Student: How does a binder grip a site where greasy leucines and methionines lie among aspartates and serines? The target is a DUF7793 domain-containing protein from Flavobacteriales bacterium.

Target sequence: MDRSILTMAARMMLTDDGRIIEVRFHEGRDLDVPGLMEVQKRRGELTRARCGMLSIFPPGTLSELAVMDVDFFGETNANEQLIALAIVTADDLGEAMSSLYYGYHPQAFPTRIFRDGPEARGWLLEMIARDGV

Starting binder: MKILKKLTEEQLEVLKSIFKEFKLLEDRYYEKVLKKNKKKGDEKEIKKELKEISRTLNRLLRKKLRLFAKVVFGDDDDDDVEELYDEMMEEVN

In silico complex, binder last:
């Protein structure tokens, strides 16, 4: 079974002994509704287990504004699979876009924005450990 | 600045942060439209795209202000939202 999926918007990988779905968004591509929906719909192909999700955005990532109107996580029942979501942004733009999106679409699982990938991964592993208790 | 005076310092900083974030977004979307259309020189199409972006960002900003008002004032009265918008726009202009 391939542990990596290449989608329109991102490369998706199962990491940390199957505990984290890492979604690394492509450089130089604007995000749109079909691309983000594809990422969410294909989560189950990497694993059926409950897991963390780590979304990594390169610098200068911009989404079409229509993205703000769609609850991708809710529409794909993400609460049934995701223990927590960490978002890594490289700049103020990515942070602003993420903050707005998750303000409009709050999720039942913990969601947090980071500038540092290792810190985000550490937080996810902590959340995953707490869920197993 | 009647409605802004009702806010705590922390609440006002949150509101300022919201407007700062939307300014950043506005600048980036305008930049994208202008860069995309620079080679064409089609002024009419450029104006149309900028207007659509502005309308969408304005709607999203008001939606964010409604969430802010619900947390801060316990309701999301359209009058409060418009007052927040108007007073903050005077602050940044």
């Amino acid at each position: 079974m391939d542990r990596s999926i290449l989608t329109m918007a991102a490369r998706m990988m199962l990491t940390d002994d199957g505990r984290i779905i890492e979604v690394r968004f492509h450089e130089g591509r604007d995000l749109d509704v079909p691309g983000l929906m594809e990422v969410q719909k294909r989560r189950g192909e990497l694993t059926r287990a409950r897991c963390g999700m780590l979304s990594i955005f390169p610098p200068g990532t911009l989404s079409e504004l229509a993205v703000m109107d769609v609850d991708f996580f809710g529409e794909t029942n993400a609460n049934e699979q995701l223990i927590a979501l960490a978002i890594v942004t490289a700049d103020d733009l990515g942070e602003a876009m993420s903050s707005l999106y998750y303000g409009y679409h709050p999720q039942a699982f913990p969601t947090r924005i980071f500038r540092d990938g290792p810190e985000a991964r550490g937080w996810l592993l902590e959340m995953i450990a707490r869920d197993g208790v | 600045m009647k409605i802004l005076k009702k806010l705590t310092e922390e609440q006002l900083e949150v509101l300022k942060s919201i407007f700062k974030e939307f300014k950043l977004l506005e600048d980036r979307y305008y930049e994208k439209v202008l860069k995309k259309n620079k080679k064409k020189g089609d002024e009419k199409e450029i104006k149309k795209e900028l207007k659509e972006i502005s309308r969408t960002l304005n709607r999203l900003l008001r939606k964010k202000l409604r969430l802010f008002a619900k947390v801060v004032f316990g309701d999301d009265d359209d009058d409060d939202v418009e007052e927040l918008y108007d007073e903050m726009m005077e602050e940044v202009n």

Tutor: It has to cover the nonpolar surface while leaving polar groups with partners or water. Here the binder's second and third helices face the site. All structures and outcomes we discuss are computed, and none is confirmed by experiment.

Student: With the starting binder as the baseline, what's the predicted outcome of E21R, F22W and L60A?

Tutor: A large reduction, with no reliable pose. In the baseline, Glu21 touches target Ala96, Phe22 touches target Leu100, and Leu60 covers target Met68 and Tyr104. Alanine may leave a gap, but the edits share the blame.

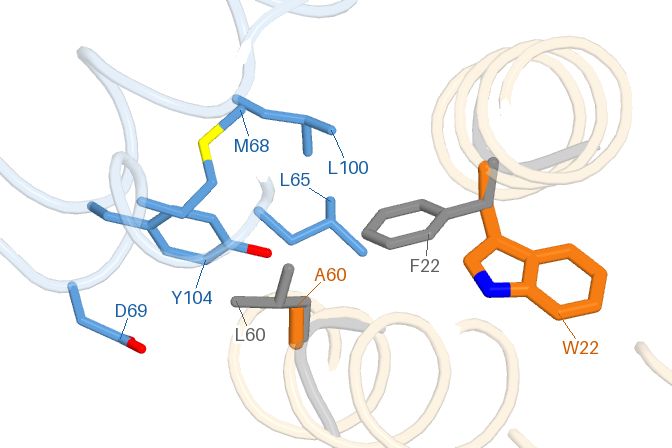
L60A and F22W, overlaid on the baseline pose near target Met68, Leu100 and Tyr104, with old side chains gray, new ones orange and target residues blue. Throughout, dashed lines are the polar contacts of just the one model drawn; the description keeps to bonds found in a majority of the models.

Student: Do Y29S and L60Q hurt binding?

Tutor: Yes, badly, in the prediction, and the placement becomes uncertain. Binder Tyr29 lies against target Leu62, Ser63 and Leu65 and hydrogen bonds to that serine's backbone. A serine probably cannot span this patch, and glutamine brings a polar amide toward target Met68.

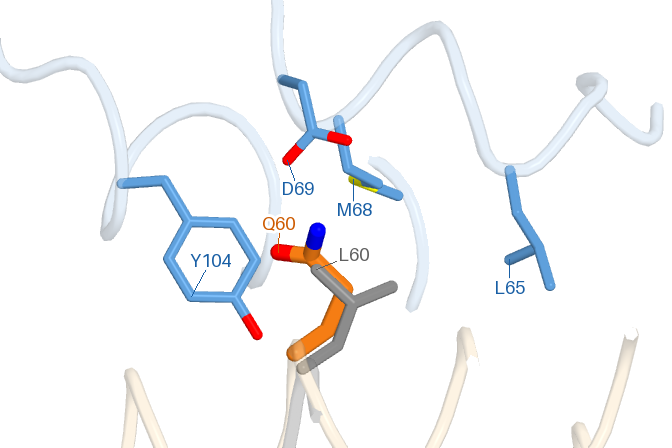
L60Q, overlaid on the baseline pose near target Met68 and Tyr104.

Student: Rate Y29L with K63E: helps, hurts, or neutral?

Tutor: Hurts, severely, with no dependable pose predicted. Leucine is greasy but lacks tyrosine's ring and hydroxyl. Binder Lys63, which rests on target Tyr104, also reverses charge, so either edit could matter.

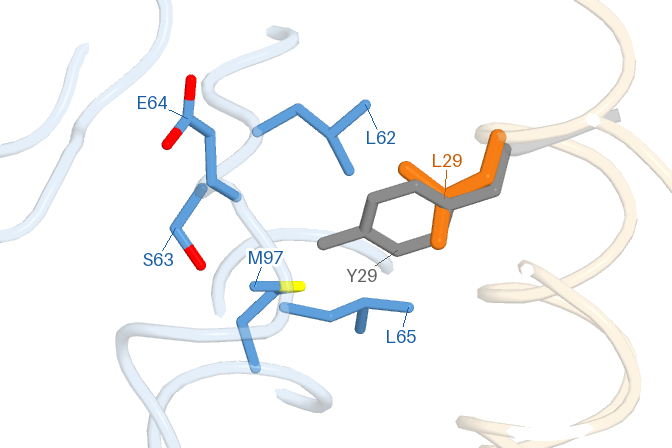
Y29L, overlaid on the baseline pose near target Leu62, Ser63 and Leu65.

Student: What would you anticipate from F22M, Y29L and I53L?

Tutor: A steep predicted decline, without a settled pose. The binder gives up the rings facing target Leu100 and Leu62, while Ile53 only grazes target Leu65. Losing Tyr29 is a recurring suspect, though never isolated.

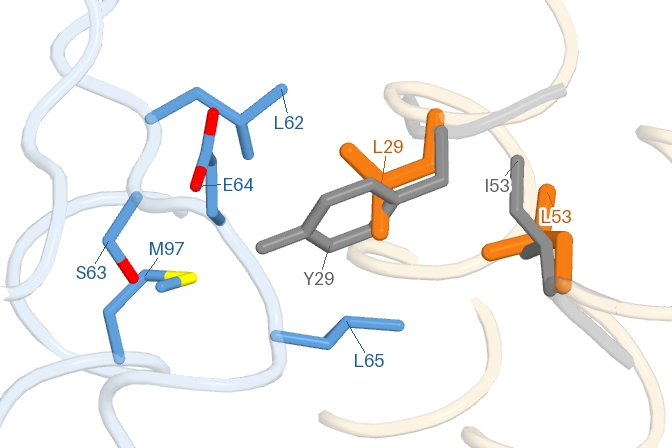
Y29L and I53L, overlaid on the baseline pose near target Leu62 and Leu65.

Student: I'm worried L25F, L57V and K64R might wreck binding. Should I be?

Tutor: Yes, binding is predicted to worsen greatly. The original side chains touch target Met97, Leu65 and Leu100, respectively. Valine shortens the reach and the others add bulk, but without a trustworthy pose the cause is unclear.

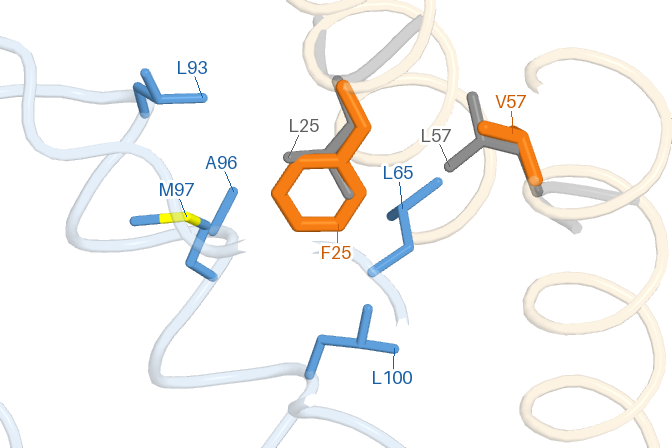
L25F and L57V near target Leu65, Met97 and Leu100.

Student: What's the outcome of E21Y, K64E and L67I?

Tutor: No meaningful predicted shift. Binder Tyr21 keeps target Ala96, adds Ser99 and Leu100, and hydrogen bonds to Glu95. Binder Glu64 touches target Leu100 and Tyr104, and Ile67 stays on that tyrosine. Extra contacts bring no net gain, so the baseline stands.

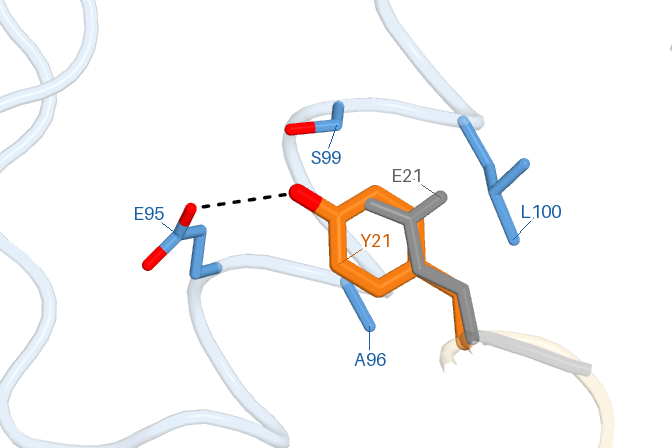
E21Y near target Glu95, Ala96, Ser99 and Leu100.

Student: Do L25Y, K63F and K64W hurt?

Tutor: Yes, predicted binding falls sharply and no clear pose emerges. Large rings replace the side chains on target Met97, Tyr104 and Leu100. Together they may crowd the interface.

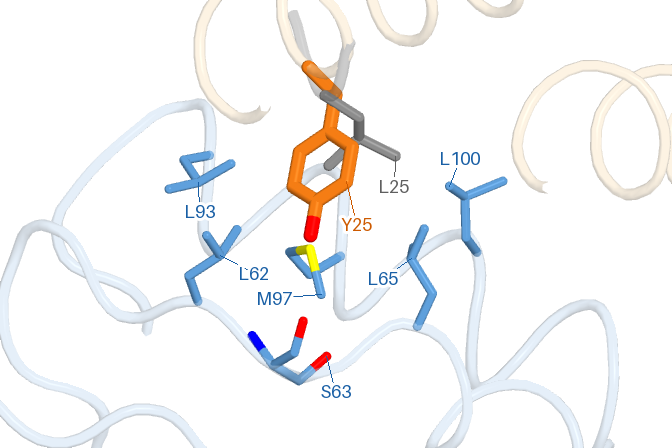
L25Y, overlaid on the baseline pose near target Met97 and Leu100.

Student: How would you rate L25W, Y29E and L67Y?

Tutor: They hurt greatly in the prediction, leaving the docking unresolved. Bulkier groups replace the leucines on target Met97 and Tyr104. Glutamate also offers a charge to target Leu62 and Leu65, probably a poor substitute for a ring.

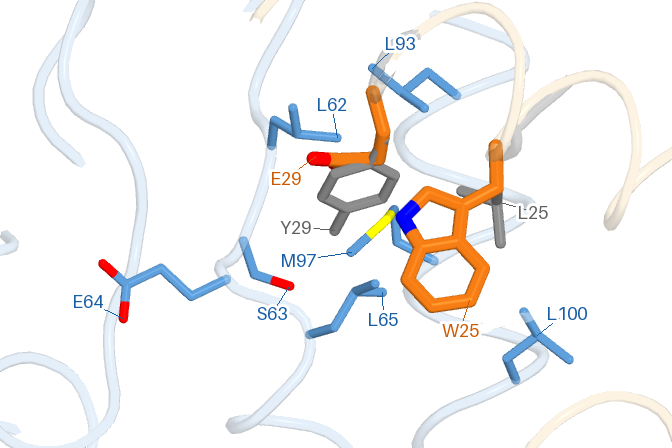
L25W and Y29E, overlaid on the baseline pose near target Leu62, Leu65 and Met97.

Student: What would you expect from L25K with L67M?

Tutor: A large predicted decline, with no credible pose. Methionine is a mild change beside target Tyr104. I suspect the lysine more, since burying its charge against target Met97 would be costly.

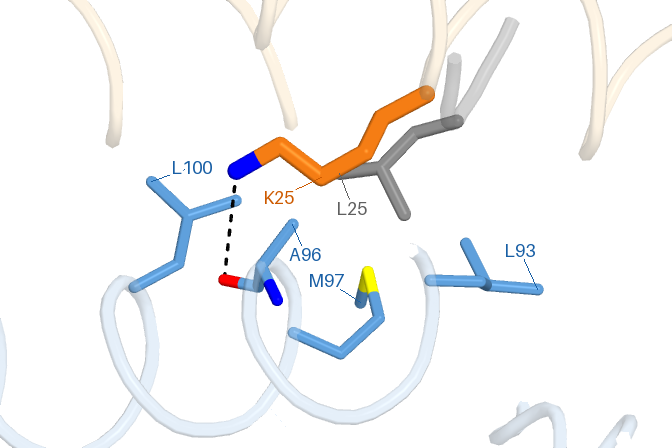
L25K near target Leu93, Met97 and Leu100.

Student: Should I worry about R59Q, L61M and K63L?

Tutor: Yes, expect much weaker binding and an uncertain pose. Neutral glutamine cannot keep binder Arg59's salt bridge to target Asp69. That may contribute, but binder Lys63 on target Tyr104 changes too, as does Leu61, which only brushes it.

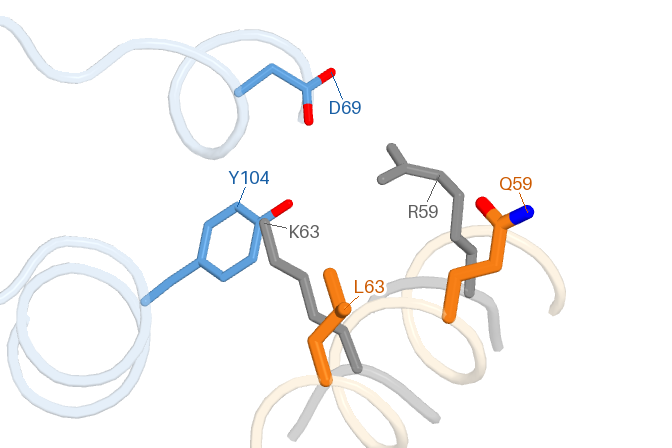
K63L and R59Q near target Asp69 and Tyr104.

Student: What's the outcome of E21V, F22L and T56E?

Tutor: A large predicted reduction. Binder Val21 and Leu22 still touch target Ala96 and Leu100, but Glu56 hardly reaches target Leu65, which threonine covers. A carboxylate may suit that nonpolar neighbor poorly.

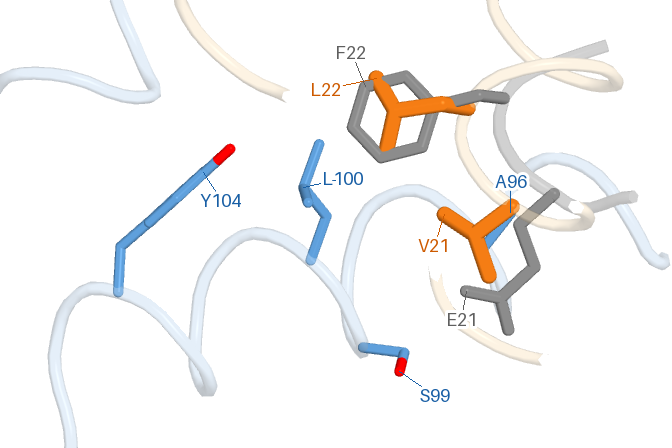
E21V and F22L near target Ala96 and Leu100.

Student: Do L24I and R28A hurt?

Tutor: No, they are predicted to help, and this variant becomes the baseline. Binder Ile24 extends from target Asp92 onto Leu93 and Ala96, while Ala28 still touches Leu93. Binder Glu21 gains a hydrogen bond to target Ser99 and contact with Leu100, and binder Leu25 reaches target Ala96. Removing the long arginine may let the helix settle better, though the edits share the credit.

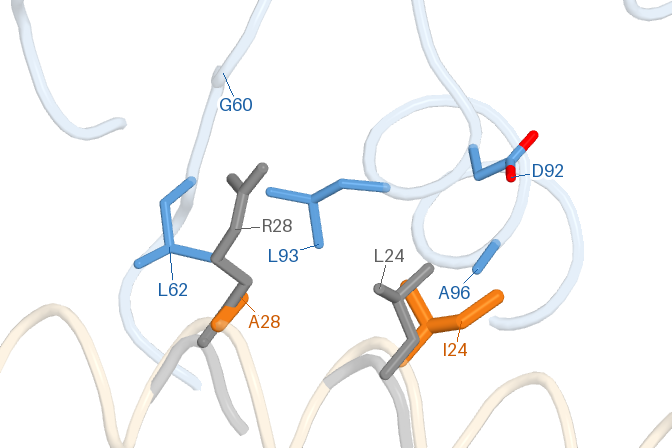
L24I and R28A near target Asp92, Leu93 and Ala96.

Student: Can you rate F22W, L57M and R59K on that baseline?

Tutor: They hurt, by a wide predicted margin. Binder Lys59 keeps the salt bridge to target Asp69, but Trp22 barely meets target Leu100, and Met57 leaves target Leu65. Binder Leu60 loses its backbone hydrogen bond to target Tyr104. Despite gains around target Leu62 and Ser63, disturbed packing seems the likelier explanation.

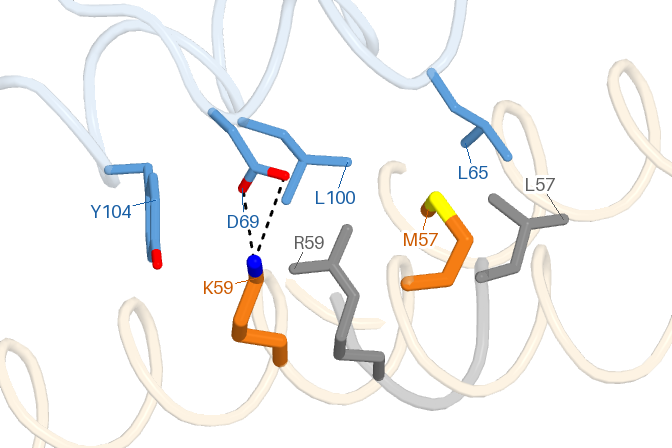
R59K and L57M near target Leu65, Asp69 and Leu100.

Student: What would you anticipate from E21N, L60V and K64N?

Tutor: A predicted improvement, so all three join the baseline. Binder Asn21 preserves the hydrogen bond to target Ser99. Binder Val60 loses the backbone bond to target Tyr104 but packs against Met68, Leu100 and Tyr104. Binder Asn64 trades contact with that tyrosine for target Gly103 and hydrogen bonds to Leu100's backbone. Binder Tyr29 adds a bond to target Ser63, while Phe22 slips away from target Leu100. Shorter side chains may fit better here, provided they keep suitable chemistry.

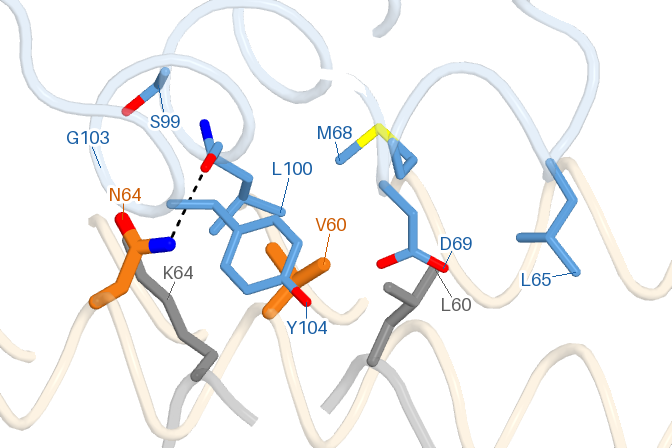
L60V and K64N near target Met68, Leu100, Gly103 and Tyr104.

Student: Might L15V, F22V and L67N wreck binding?

Tutor: No, they seem to leave predicted binding alone. Binder position 15 makes no lasting target contact either way, and Val22 touches target Leu100. Where Leu67 skims target Gly103, asparagine hydrogen bonds to the backbone of Gly103 and Tyr104 and touches Pro106. Those bonds may merely replace bonds to water. The baseline stays.

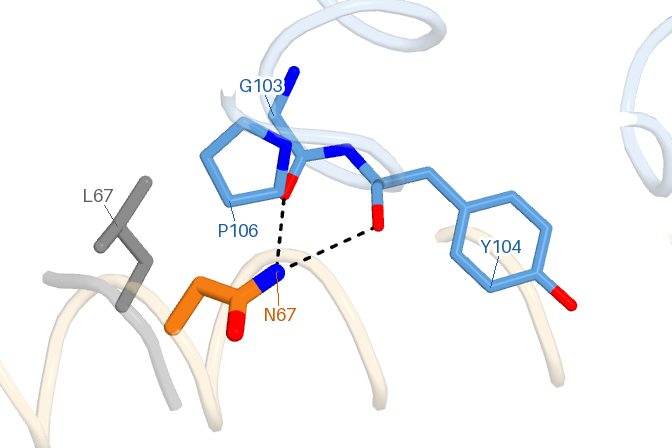
L67N near target Gly103, Tyr104 and Pro106.

Student: What's the outcome of L25F with L67N?

Tutor: No real predicted change, so neither is kept. Binder Asn67 makes the same backbone bonds, and Phe25 adds target Leu65 and Met68 to leucine's contacts with Met97 and Leu100. The ring fits this baseline, so its earlier failure may reflect the accompanying edits or different surroundings.

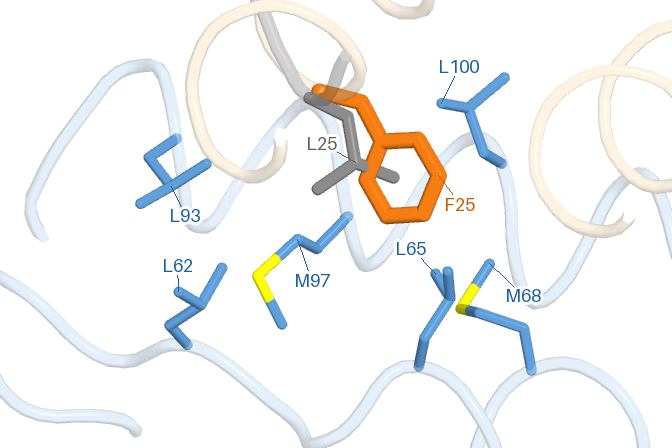
L25F near target Leu65, Met68, Met97 and Leu100.

Student: Do T56I, K63R and L67K hurt?

Tutor: Yes, predicted binding is plainly weaker. Yet binder Ile56 still touches target Leu65, Arg63 stays on target Tyr104, and Lys67 grazes target Tyr102 and Gly103. Binder Arg59 even gains a hydrogen bond to target Tyr104. The contacts don't explain this loss.

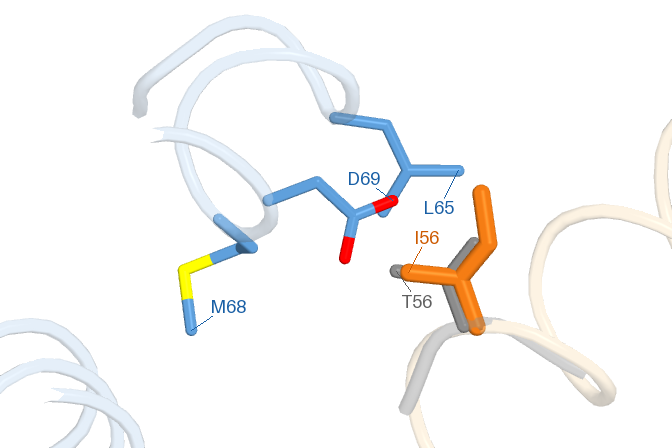
T56I near target Leu65, Met68 and Asp69.

Student: Rate L25F with K63M: helps, hurts, or neutral?

Tutor: Neutral, as predicted, and the baseline holds. Binder Phe25 again spreads over the target's leucines and methionines. Binder Met63 rests on target Tyr104 as lysine does, suggesting that this contact needs no positive charge.

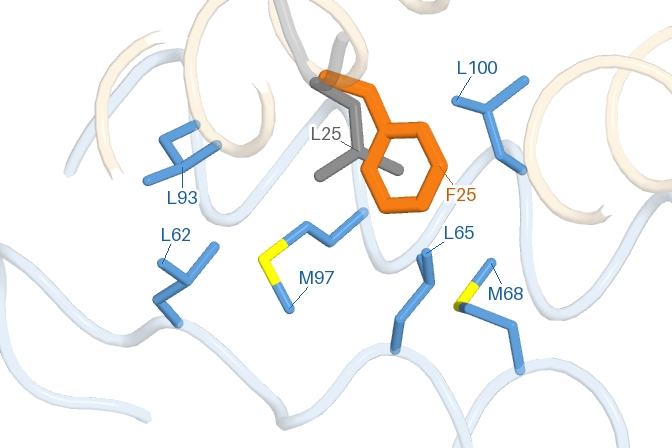
L25F beside target Leu65, Met68, Met97 and Leu100.

Student: Which design is best overall?

Tutor: The one carrying L24I, R28A, E21N, L60V and K64N. It has a confidently modelled interface and far better predicted binding than the start.

Final binder: MKILKKLTEEQLEVLKSIFKNFKILEDAYYEKVLKKNKKKGDEKEIKKELKEISRTLNRVLRKNLRLFAKVVFGDDDDDDVEELYDEMMEEVN

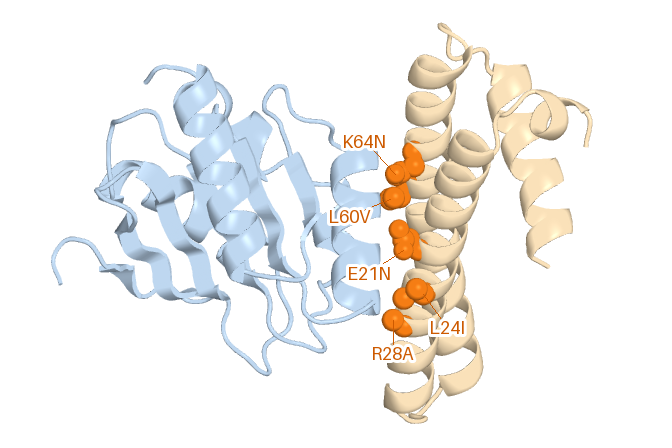
The whole final complex, with the target pale blue, the binder pale orange and side chains that differ from the start as orange spheres.

Student: So what does this target want?

Tutor: The predictions favor a compact nonpolar center with polar partners around it. On the binder's second helix, that means Ile24 on target Leu93 and Ala96, leucine or phenylalanine at 25 on target Met97 and Leu100, and a small Ala28. Binder Tyr29 covers target Leu62 and Leu65 and hydrogen bonds to Ser63. On the third helix, Val60 meets target Met68, Leu100 and Tyr104, Thr56 touches target Leu65, and lysine or methionine at 63 lies on that tyrosine.

The favored polar partners are binder Asn21 for target Ser99 and Asn64 for the target's Leu100 backbone, alongside the retained salt bridges from binder Lys32 to target Asp30 and binder Arg59 to target Asp69.

The predictions argue against replacing binder Tyr29, putting charge at 25 or 56, using alanine or glutamine at 60, placing tryptophan at 22, or adding several large rings at once. Each warning comes from combined edits, so none is proven individually.